# Side-chain edits in a minibinder against a Sphingobium glutathione transferase

The target was a glutathione transferase from Sphingobium, represented by this sequence: MVKVHHLDYSRSTRILWLLEELGEPYEMATYHRDPKSFRAPPELKQAHPLGKSPVIEHNGAVIAESGAILEYLAAKLGGGRLGRSPADADWAEYLEWLHAGEGTAMMGVIMLMMAGGGDTPSRGRAYGLEIVDGAMAEIEAKLDGRDYLLASGFSAADIQFGYVVAVADQFGAVGARPRLRAWLARVTVRPAYLAAIEKGGPWLLPIAR

The starting minibinder, 68 residues long, was: GKKLTKEELQEILDKGNAYFAKRFDDLLLEHEQNPEMTEEEFQQRLEKLQQEYMRWLEWWLQLVAANQ

A model of the two together, with the target as the first chain:
Amino acid sequence: MVKVHHLDYSRSTRILWLLEELGEPYEMATYHRDPKSFRAPPELKQAHPLGKSPVIEHNGAVIAESGAILEYLAAKLGGGRLGRSPADADWAEYLEWLHAGEGTAMMGVIMLMMAGGGDTPSRGRAYGLEIVDGAMAEIEAKLDGRDYLLASGFSAADIQFGYVVAVADQFGAVGARPRLRAWLARVTVRPAYLAAIEKGGPWLLPIAR
Amino acid sequence: GKKLTKEELQEILDKGNAYFAKRFDDLLLEHEQNPEMTEEEFQQRLEKLQQEYMRWLEWWLQLVAANQ
Repeated sequence: MVKVHHLDYSRSTRILWLLEELGEPYEMATYHRDPKSFRAPPELKQAHPLGKSPVIEHNGAVIAESGAILEYLAAKLGGGRLGRSPADADWAEYLEWLHAGEGTAMMGVIMLMMAGGGDTPSRGRAYGLEIVDGAMAEIEAKLDGRDYLLASGFSAADIQFGYVVAVADQFGAVGARPRLRAWLARVTVRPAYLAAIEKGGPWLLPIAR
Repeated sequence: GKKLTKEELQEILDKGNAYFAKRFDDLLLEHEQNPEMTEEEFQQRLEKLQQEYMRWLEWWLQLVAANQ
């Protein structure tokens, strides 16, 4: 039985989404902060599992890093379904997508979050937008002639990037990119995605303007 | 504890975002204007700032969940 150490509104919902796509049973452990820490947020030195989310446990193994977790679950529990293997023609591209989902694009999204929501101009917002805009343009170009990130169909690569693109859209960084918008709509109507959101909480940040 | 209103939760978020936005802007300005800050040093400081922000933001999200 897979145990998912989950935080609401977080990137760990991608793990729930893959498990729902696979139809695999899983347990959830939702972490709550010490009630005292709600009153003293300025002390950012306290140990917190946030730097290690997502994390799963399976057969005594503790596995971190979303790309590693998605690959492990697809291979170990899904029989290679929704994953790719060395025998697949697009295996190298699949690996690249899995690793890129926690790379530059996600870092750019975090920069936008740090810069604050809304339309207020700032040096940080401009910096984050430039990085995210480049990533969104690259994905848009890759979706030419494809319904999903891989030409061979839906995979864990789409699950990996769903969060990145959804949050980028919340900040307006997707822009007028029709293929990327169609892709995001396509992946977020999937029953497994909807089930993951229901169990793990809203995927997008509750940002008020 | 006492339950926070939506407006109080939003105010906490706004204050935290303003705090981190200023630190991010200041770091970027320092990188542009200080020839003694190496690219390596800039990347290390940026990464630490991002980690601090993510820990703070997830604290706020848990606060929201606790007040629903």

All structures and binding outcomes described here were computed predictions, with no experimental measurement behind them.

1. The edit A21->S added a hydroxyl group to an alanine in the binder's first helix that rested against target A115. Predicted affinity was essentially unchanged, and the starting design remained the parent sequence. The serine only grazed target M114, A115 and S122, which suggested that it was small enough to fit but had little to add.

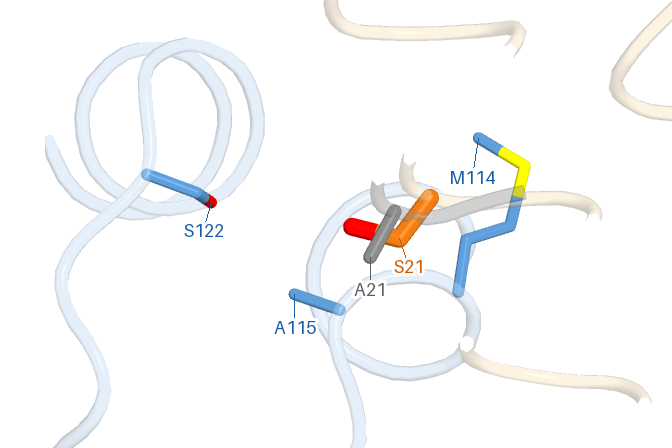
Binder edit A21->S beside target M114, A115 and S122, with the old side chain in gray, the new one in orange and target residues in blue. Each close-up shows one of several predicted models, with close polar atoms joined by dashes; the text counts only contacts that most of the models share.

2. In the second helix, Q50->M replaced a glutamine that hydrogen-bonded to the backbone of target M107 and lay against I110 and M114. Predicted affinity increased, and this variant became the parent sequence. The methionine settled among target M107, I110, M111 and M114. A nonpolar side chain probably suited this greasy helical surface better than an amide, whose hydrogen bond may not have repaid the cost of leaving water.

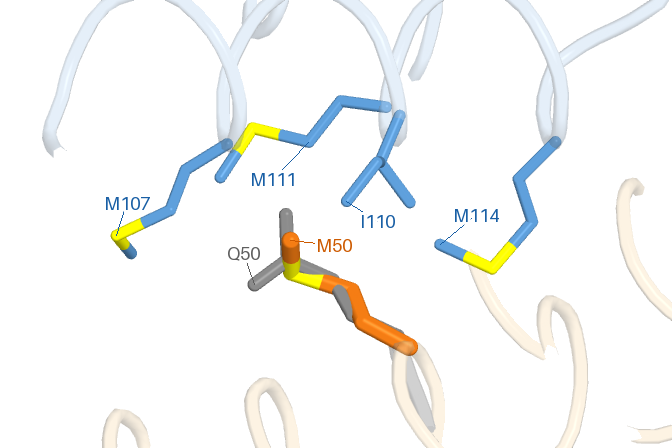
Binder edit Q50->M with target M107, I110, M111 and M114.

3. Binder W59, in the second helix, contacted target loop residues R33, P35 and F38 before the edit W59->Q. The variant ranked about level with the parent sequence and was not kept. Glutamine retained only the contact with F38, so the wider reach of the indole ring appeared to contribute little.

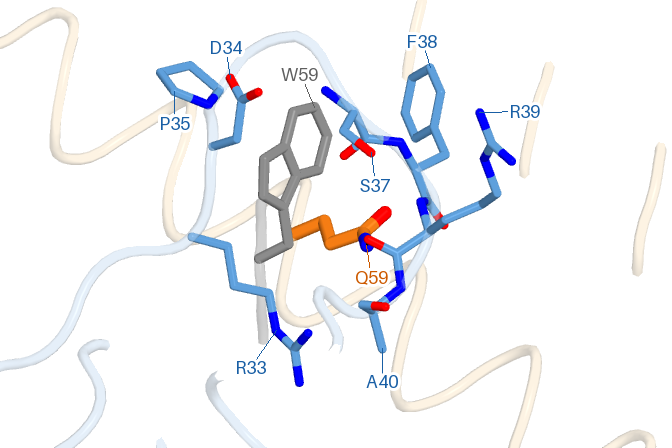
Binder edit W59->Q near target R33, P35 and F38.

4. The edit D25->P exchanged a first-helix aspartate that formed a hydrogen bond with the backbone of target G124. The variant was predicted to bind far worse and was set aside. It could not be placed reliably on the target, leaving its contacts unknown. Loss of the aspartate's polar anchor was a plausible cause, perhaps compounded by the tendency of proline to disrupt helices.

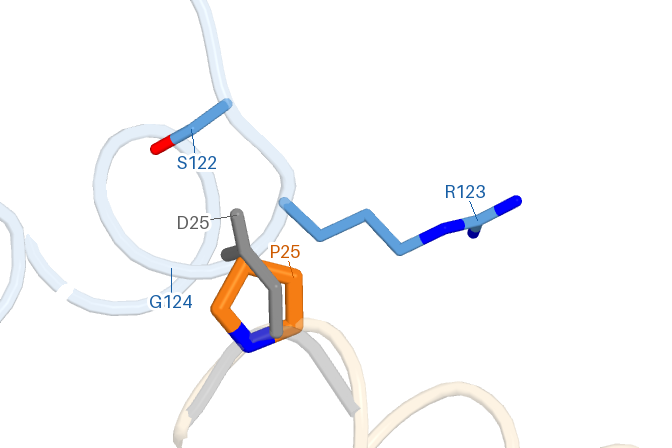
The D25->P variant laid onto the parent's pose, with target S122, R123 and G124.

5. With F20->Q, an amide took the place of a first-helix aromatic ring that only brushed target M114. Predicted affinity decreased, so F20 stayed. The glutamine made similarly marginal contact with M114, and the contacts therefore did not explain the result. The ring may have helped shield the nonpolar interface or support the binder's own fold.

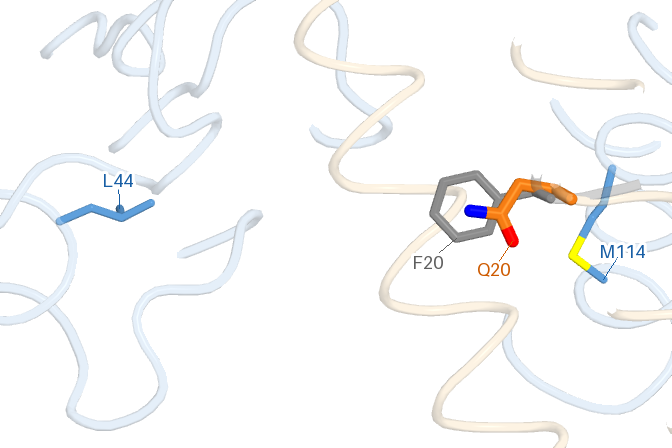
Binder edit F20->Q with target L44 and M114.

6. The edit A21->Y put a large aromatic residue where the binder's alanine met target A115. Predicted affinity was much lower, and the alanine was retained. In the model, tyrosine lay against target M114, A115 and S122 and hydrogen-bonded to S122, while binder L49 lost contact with M114. Despite its added contacts, the ring was probably too bulky for a place where the two proteins approached closely.

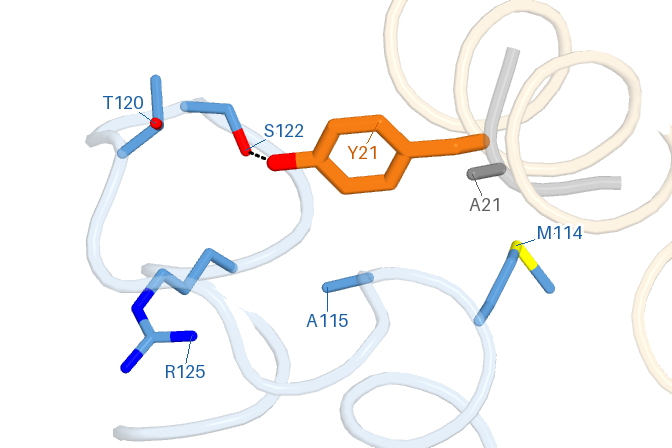
Binder edit A21->Y near target M114, A115 and S122.

7. Binder E32, late in the first helix, formed a salt bridge with target R123, and E32->T made it shorter and neutral. This variant ranked worse than the parent sequence and was dropped. Threonine had no consistent contact with the target, although binder L13 and W60 gained contacts with target I207. The likely cost was that the salt bridge to R123 disappeared without a replacement.

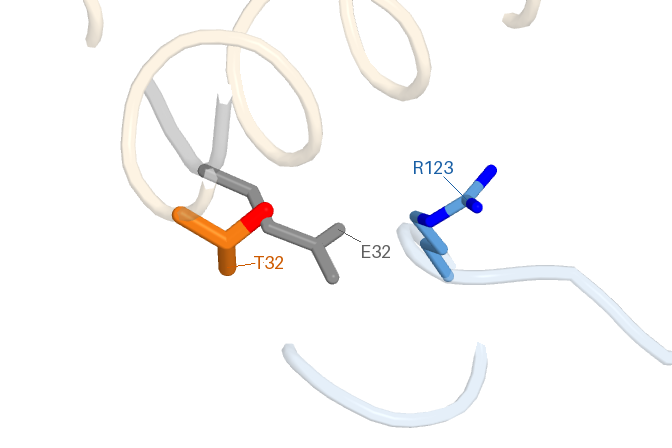
Binder edit E32->T with target R123.

8. The edit L46->W enlarged a second-helix leucine that sat against target M111. It was predicted to diminish binding sharply and was not carried forward. Tryptophan reached target M107, M111 and Y127, but the binder shifted on the target: its F24 lost G124 and Y127, and its A21 moved from A115 to M114. The indole seemed too large to fit without displacing neighboring parts of the interface.

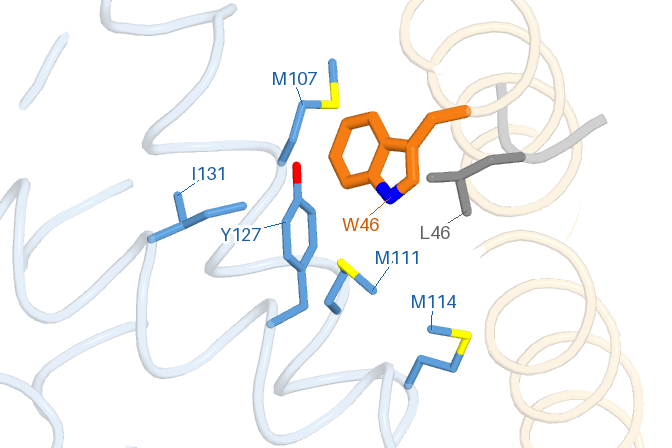
Binder edit L46->W near target M107, M111 and Y127.

9. In the first helix, L13->Y replaced a leucine that made only glancing contact with target P206. The variant was predicted to bind better and became the parent sequence, now carrying both Y13 and M50. Tyrosine rested on target I207, while binder Q10 gained contacts with I207 and A208, including a hydrogen bond to the A208 backbone. The longer ring probably reached this loop near the target's C-terminus more effectively and helped seat it against the helix.

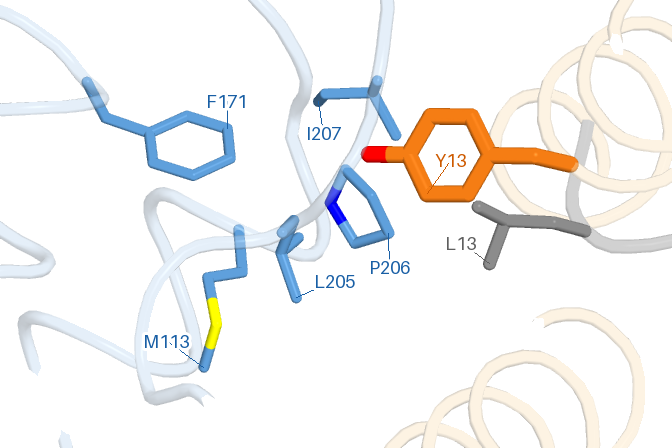
Binder edit L13->Y near target L205, P206 and I207.

10. The edit D25->L substituted a nonpolar side chain for the binder aspartate that bonded to the backbone of target G124. Predicted affinity decreased steeply, and D25 was retained. As with proline, no dependable bound arrangement emerged. Because leucine is well suited to helices, the two results together pointed to loss of the carboxylate's interactions as the shared cause.

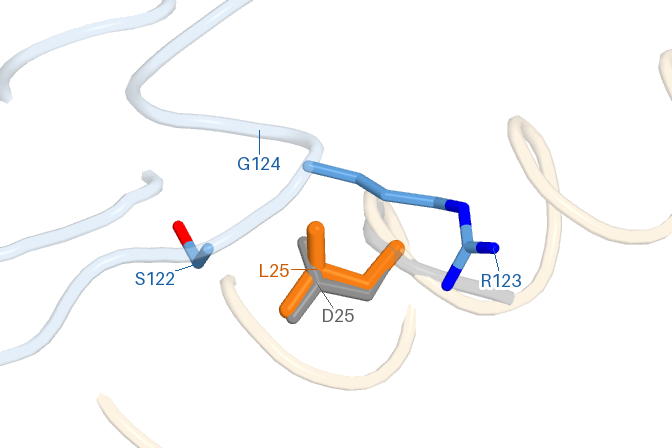
The D25->L variant laid onto the parent's pose, with target S122, R123 and G124.

11. Through Y13->M, the binder tyrosine lying on target I207 became a flexible methionine. Predicted affinity was lower, so the parent sequence kept Y13. Methionine scarcely reached I207, and binder Q10 lost both its contact with that residue and its hydrogen bond to target A208. Like leucine, methionine apparently lacked the broad, rigid face that held this loop.

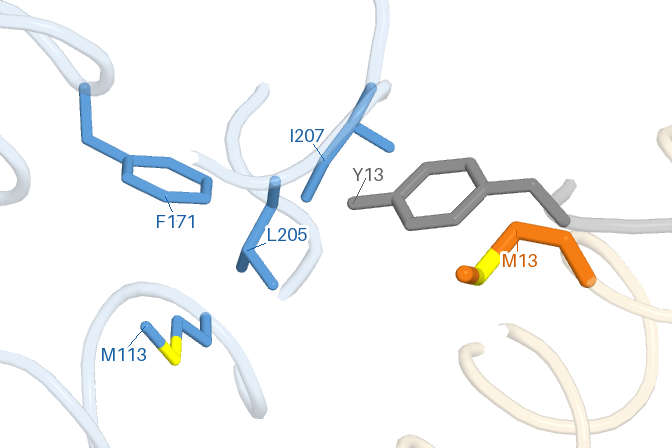
Binder edit Y13->M with target M113, F171, L205 and I207.

12. The edit Q10->V removed the first-helix glutamine that touched target I207 and A208 and hydrogen-bonded to the A208 backbone. There was no appreciable change in predicted affinity, and the edit was not adopted. Valine contacted target I207 and R209, binder K6 took over the bond to A208, and binder D14 formed a salt bridge with R209. These substitute interactions may have offset the loss of the amide.

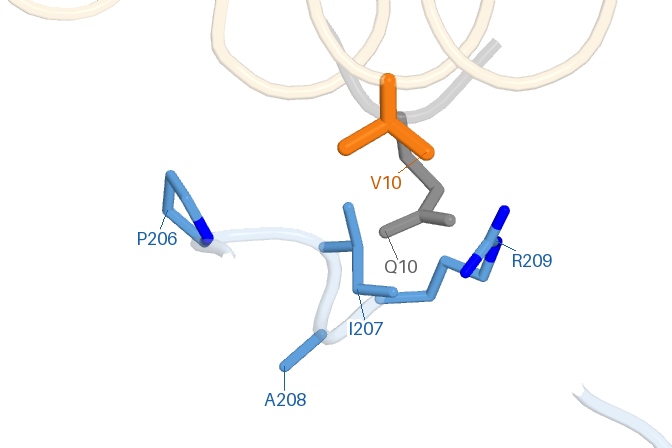
Binder edit Q10->V with target P206, I207, A208 and R209.

13. Binder N17, in the first helix, hydrogen-bonded to the backbone of target M113 and M114, and N17->Q lengthened it by a methylene group. The variant was predicted to bind about as well as the parent sequence, which remained in place. Glutamine bonded to the same backbone positions, suggesting that either length could deliver the amide to this stretch of target helix.

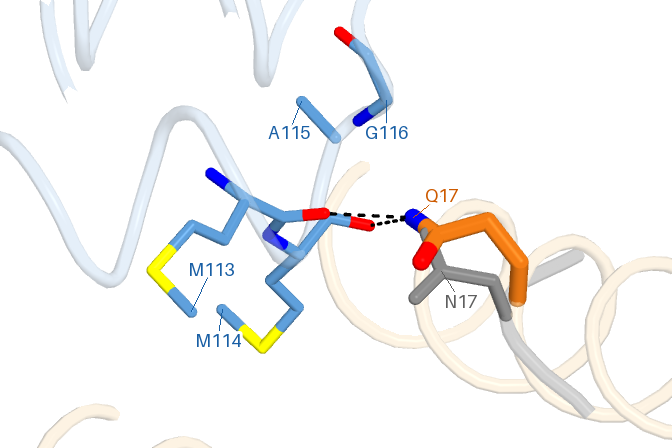
Binder edit N17->Q with target M113, M114, A115 and G116.

14. The edit E32->I placed a branched nonpolar residue where the binder's glutamate paired with target R123. Predicted affinity held roughly steady, and E32 stayed. Isoleucine hardly touched R123, but binder D25 left the backbone of target G124 to form a salt bridge and a backbone hydrogen bond with R123. This replacement pairing, not seen with threonine, could explain why the two edits at position 32 fared differently.

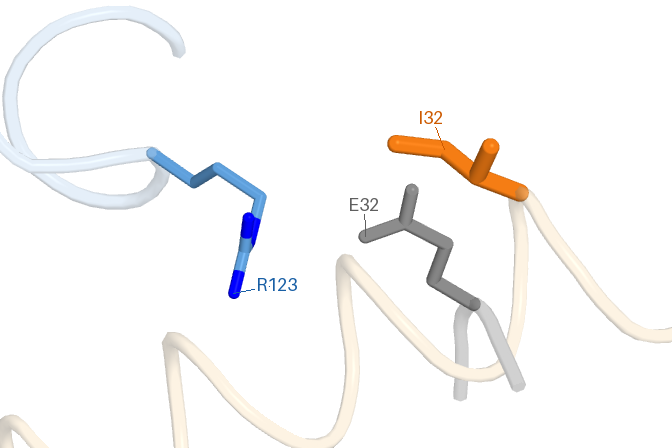
Binder edit E32->I with target R123.

15. Toward the end of the second helix, Q62->Y altered a glutamine that contacted target H32 and R33 and hydrogen-bonded to the R33 backbone. The variant ranked much like the parent sequence and did not replace it. Tyrosine lay against target H32 and P35 without that hydrogen bond, in what was probably an even trade of a polar interaction for ring packing.

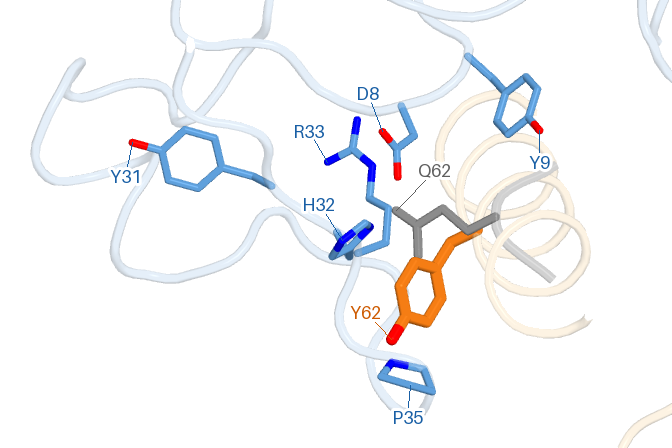
Binder edit Q62->Y near target H32, R33 and P35.

16. The edit M50->I introduced branching at the binder methionine, which in this parent sequence touched target M107, I110 and M111. Predicted affinity was comparable, and M50 was kept. Isoleucine maintained contact with M107 and M111, while binder Y53 picked up I110. The result supported the inference that nonpolar character mattered more here than exact shape.

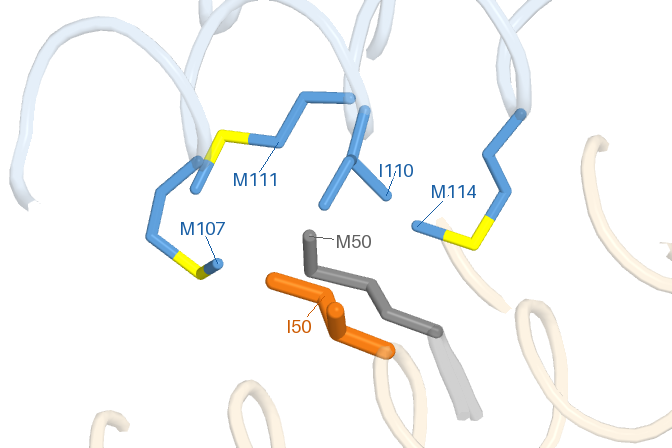
Binder edit M50->I with target M107, I110, M111 and M114.

17. Binder R55, in the second helix, lay against target R33, F38 and R39, close to the positive charges of both arginines. The edit R55->Q left predicted affinity about the same and was not taken forward. Glutamine touched only R33. Any relief of charge repulsion may have been balanced by the lost packing, or the position may simply have mattered little.

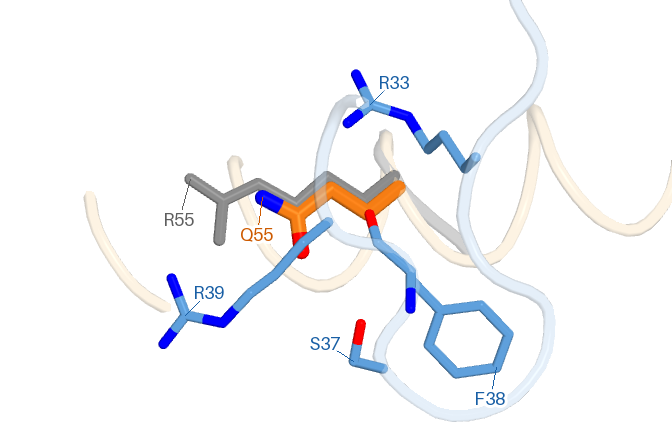
Binder edit R55->Q near target R33, F38 and R39.

18. The edit L61->N put a polar residue in place of a second-helix leucine nestled against target Y9, L205 and P206. The variant was predicted to bind worse, and L61 was retained. Asparagine kept Y9 and L205 but lost P206, and other losses included the contact between binder Y13 and target I207. An amide was probably a poor match for this largely nonpolar patch.

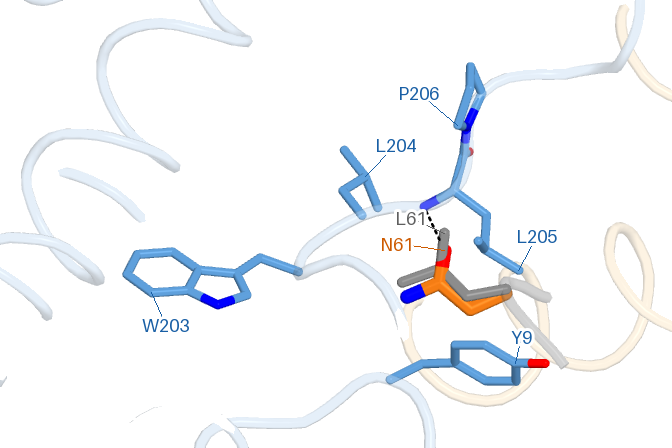
Binder edit L61->N near target Y9, L205 and P206.

The best design overall combined Q50->M and L13->Y. It ranked far better than the starting design, and its interface was predicted with confidence.

Its sequence was: GKKLTKEELQEIYDKGNAYFAKRFDDLLLEHEQNPEMTEEEFQQRLEKLMQEYMRWLEWWLQLVAANQ

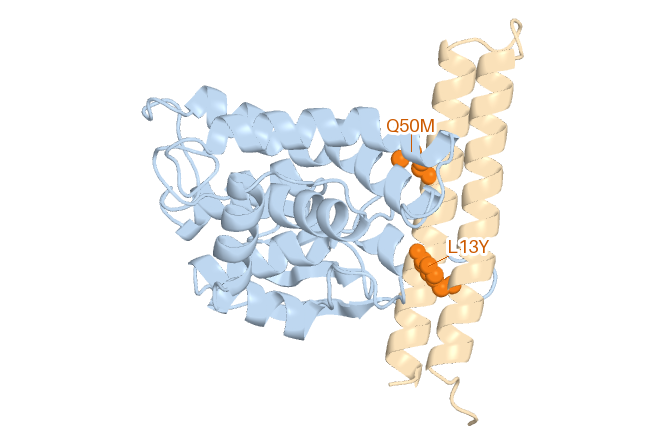
The final complex, with the target in pale blue, the binder in pale orange and the side chains from L13->Y and Q50->M as orange spheres.

Taken together, the predictions favored a binder that covered the target's methionine-rich surface, M107, I110, M111 and M114, with nonpolar side chains of fitting size. Methionine or isoleucine served at binder position 50, leucine was much preferred to tryptophan at 46, and phenylalanine to glutamine at 20. Position 21 called for a small residue such as alanine or serine. Binder F24 and Y53 also lay on this surface but were never varied, and either amide residue at 17 reached the target backbone.

Along target L205 to A208, the models favored tyrosine at binder position 13 and a nonpolar leucine at 61. Near target R123 and G124, they favored aspartate at binder position 25 and, apparently, an acidic partner for R123, supplied by either E32 or D25. Binder positions 10, 55, 59 and 62 each tolerated the one alternative tried. The predictions argued against bulky rings at 21 or 46, polar amides at 20, 50 or 61, and removal of D25.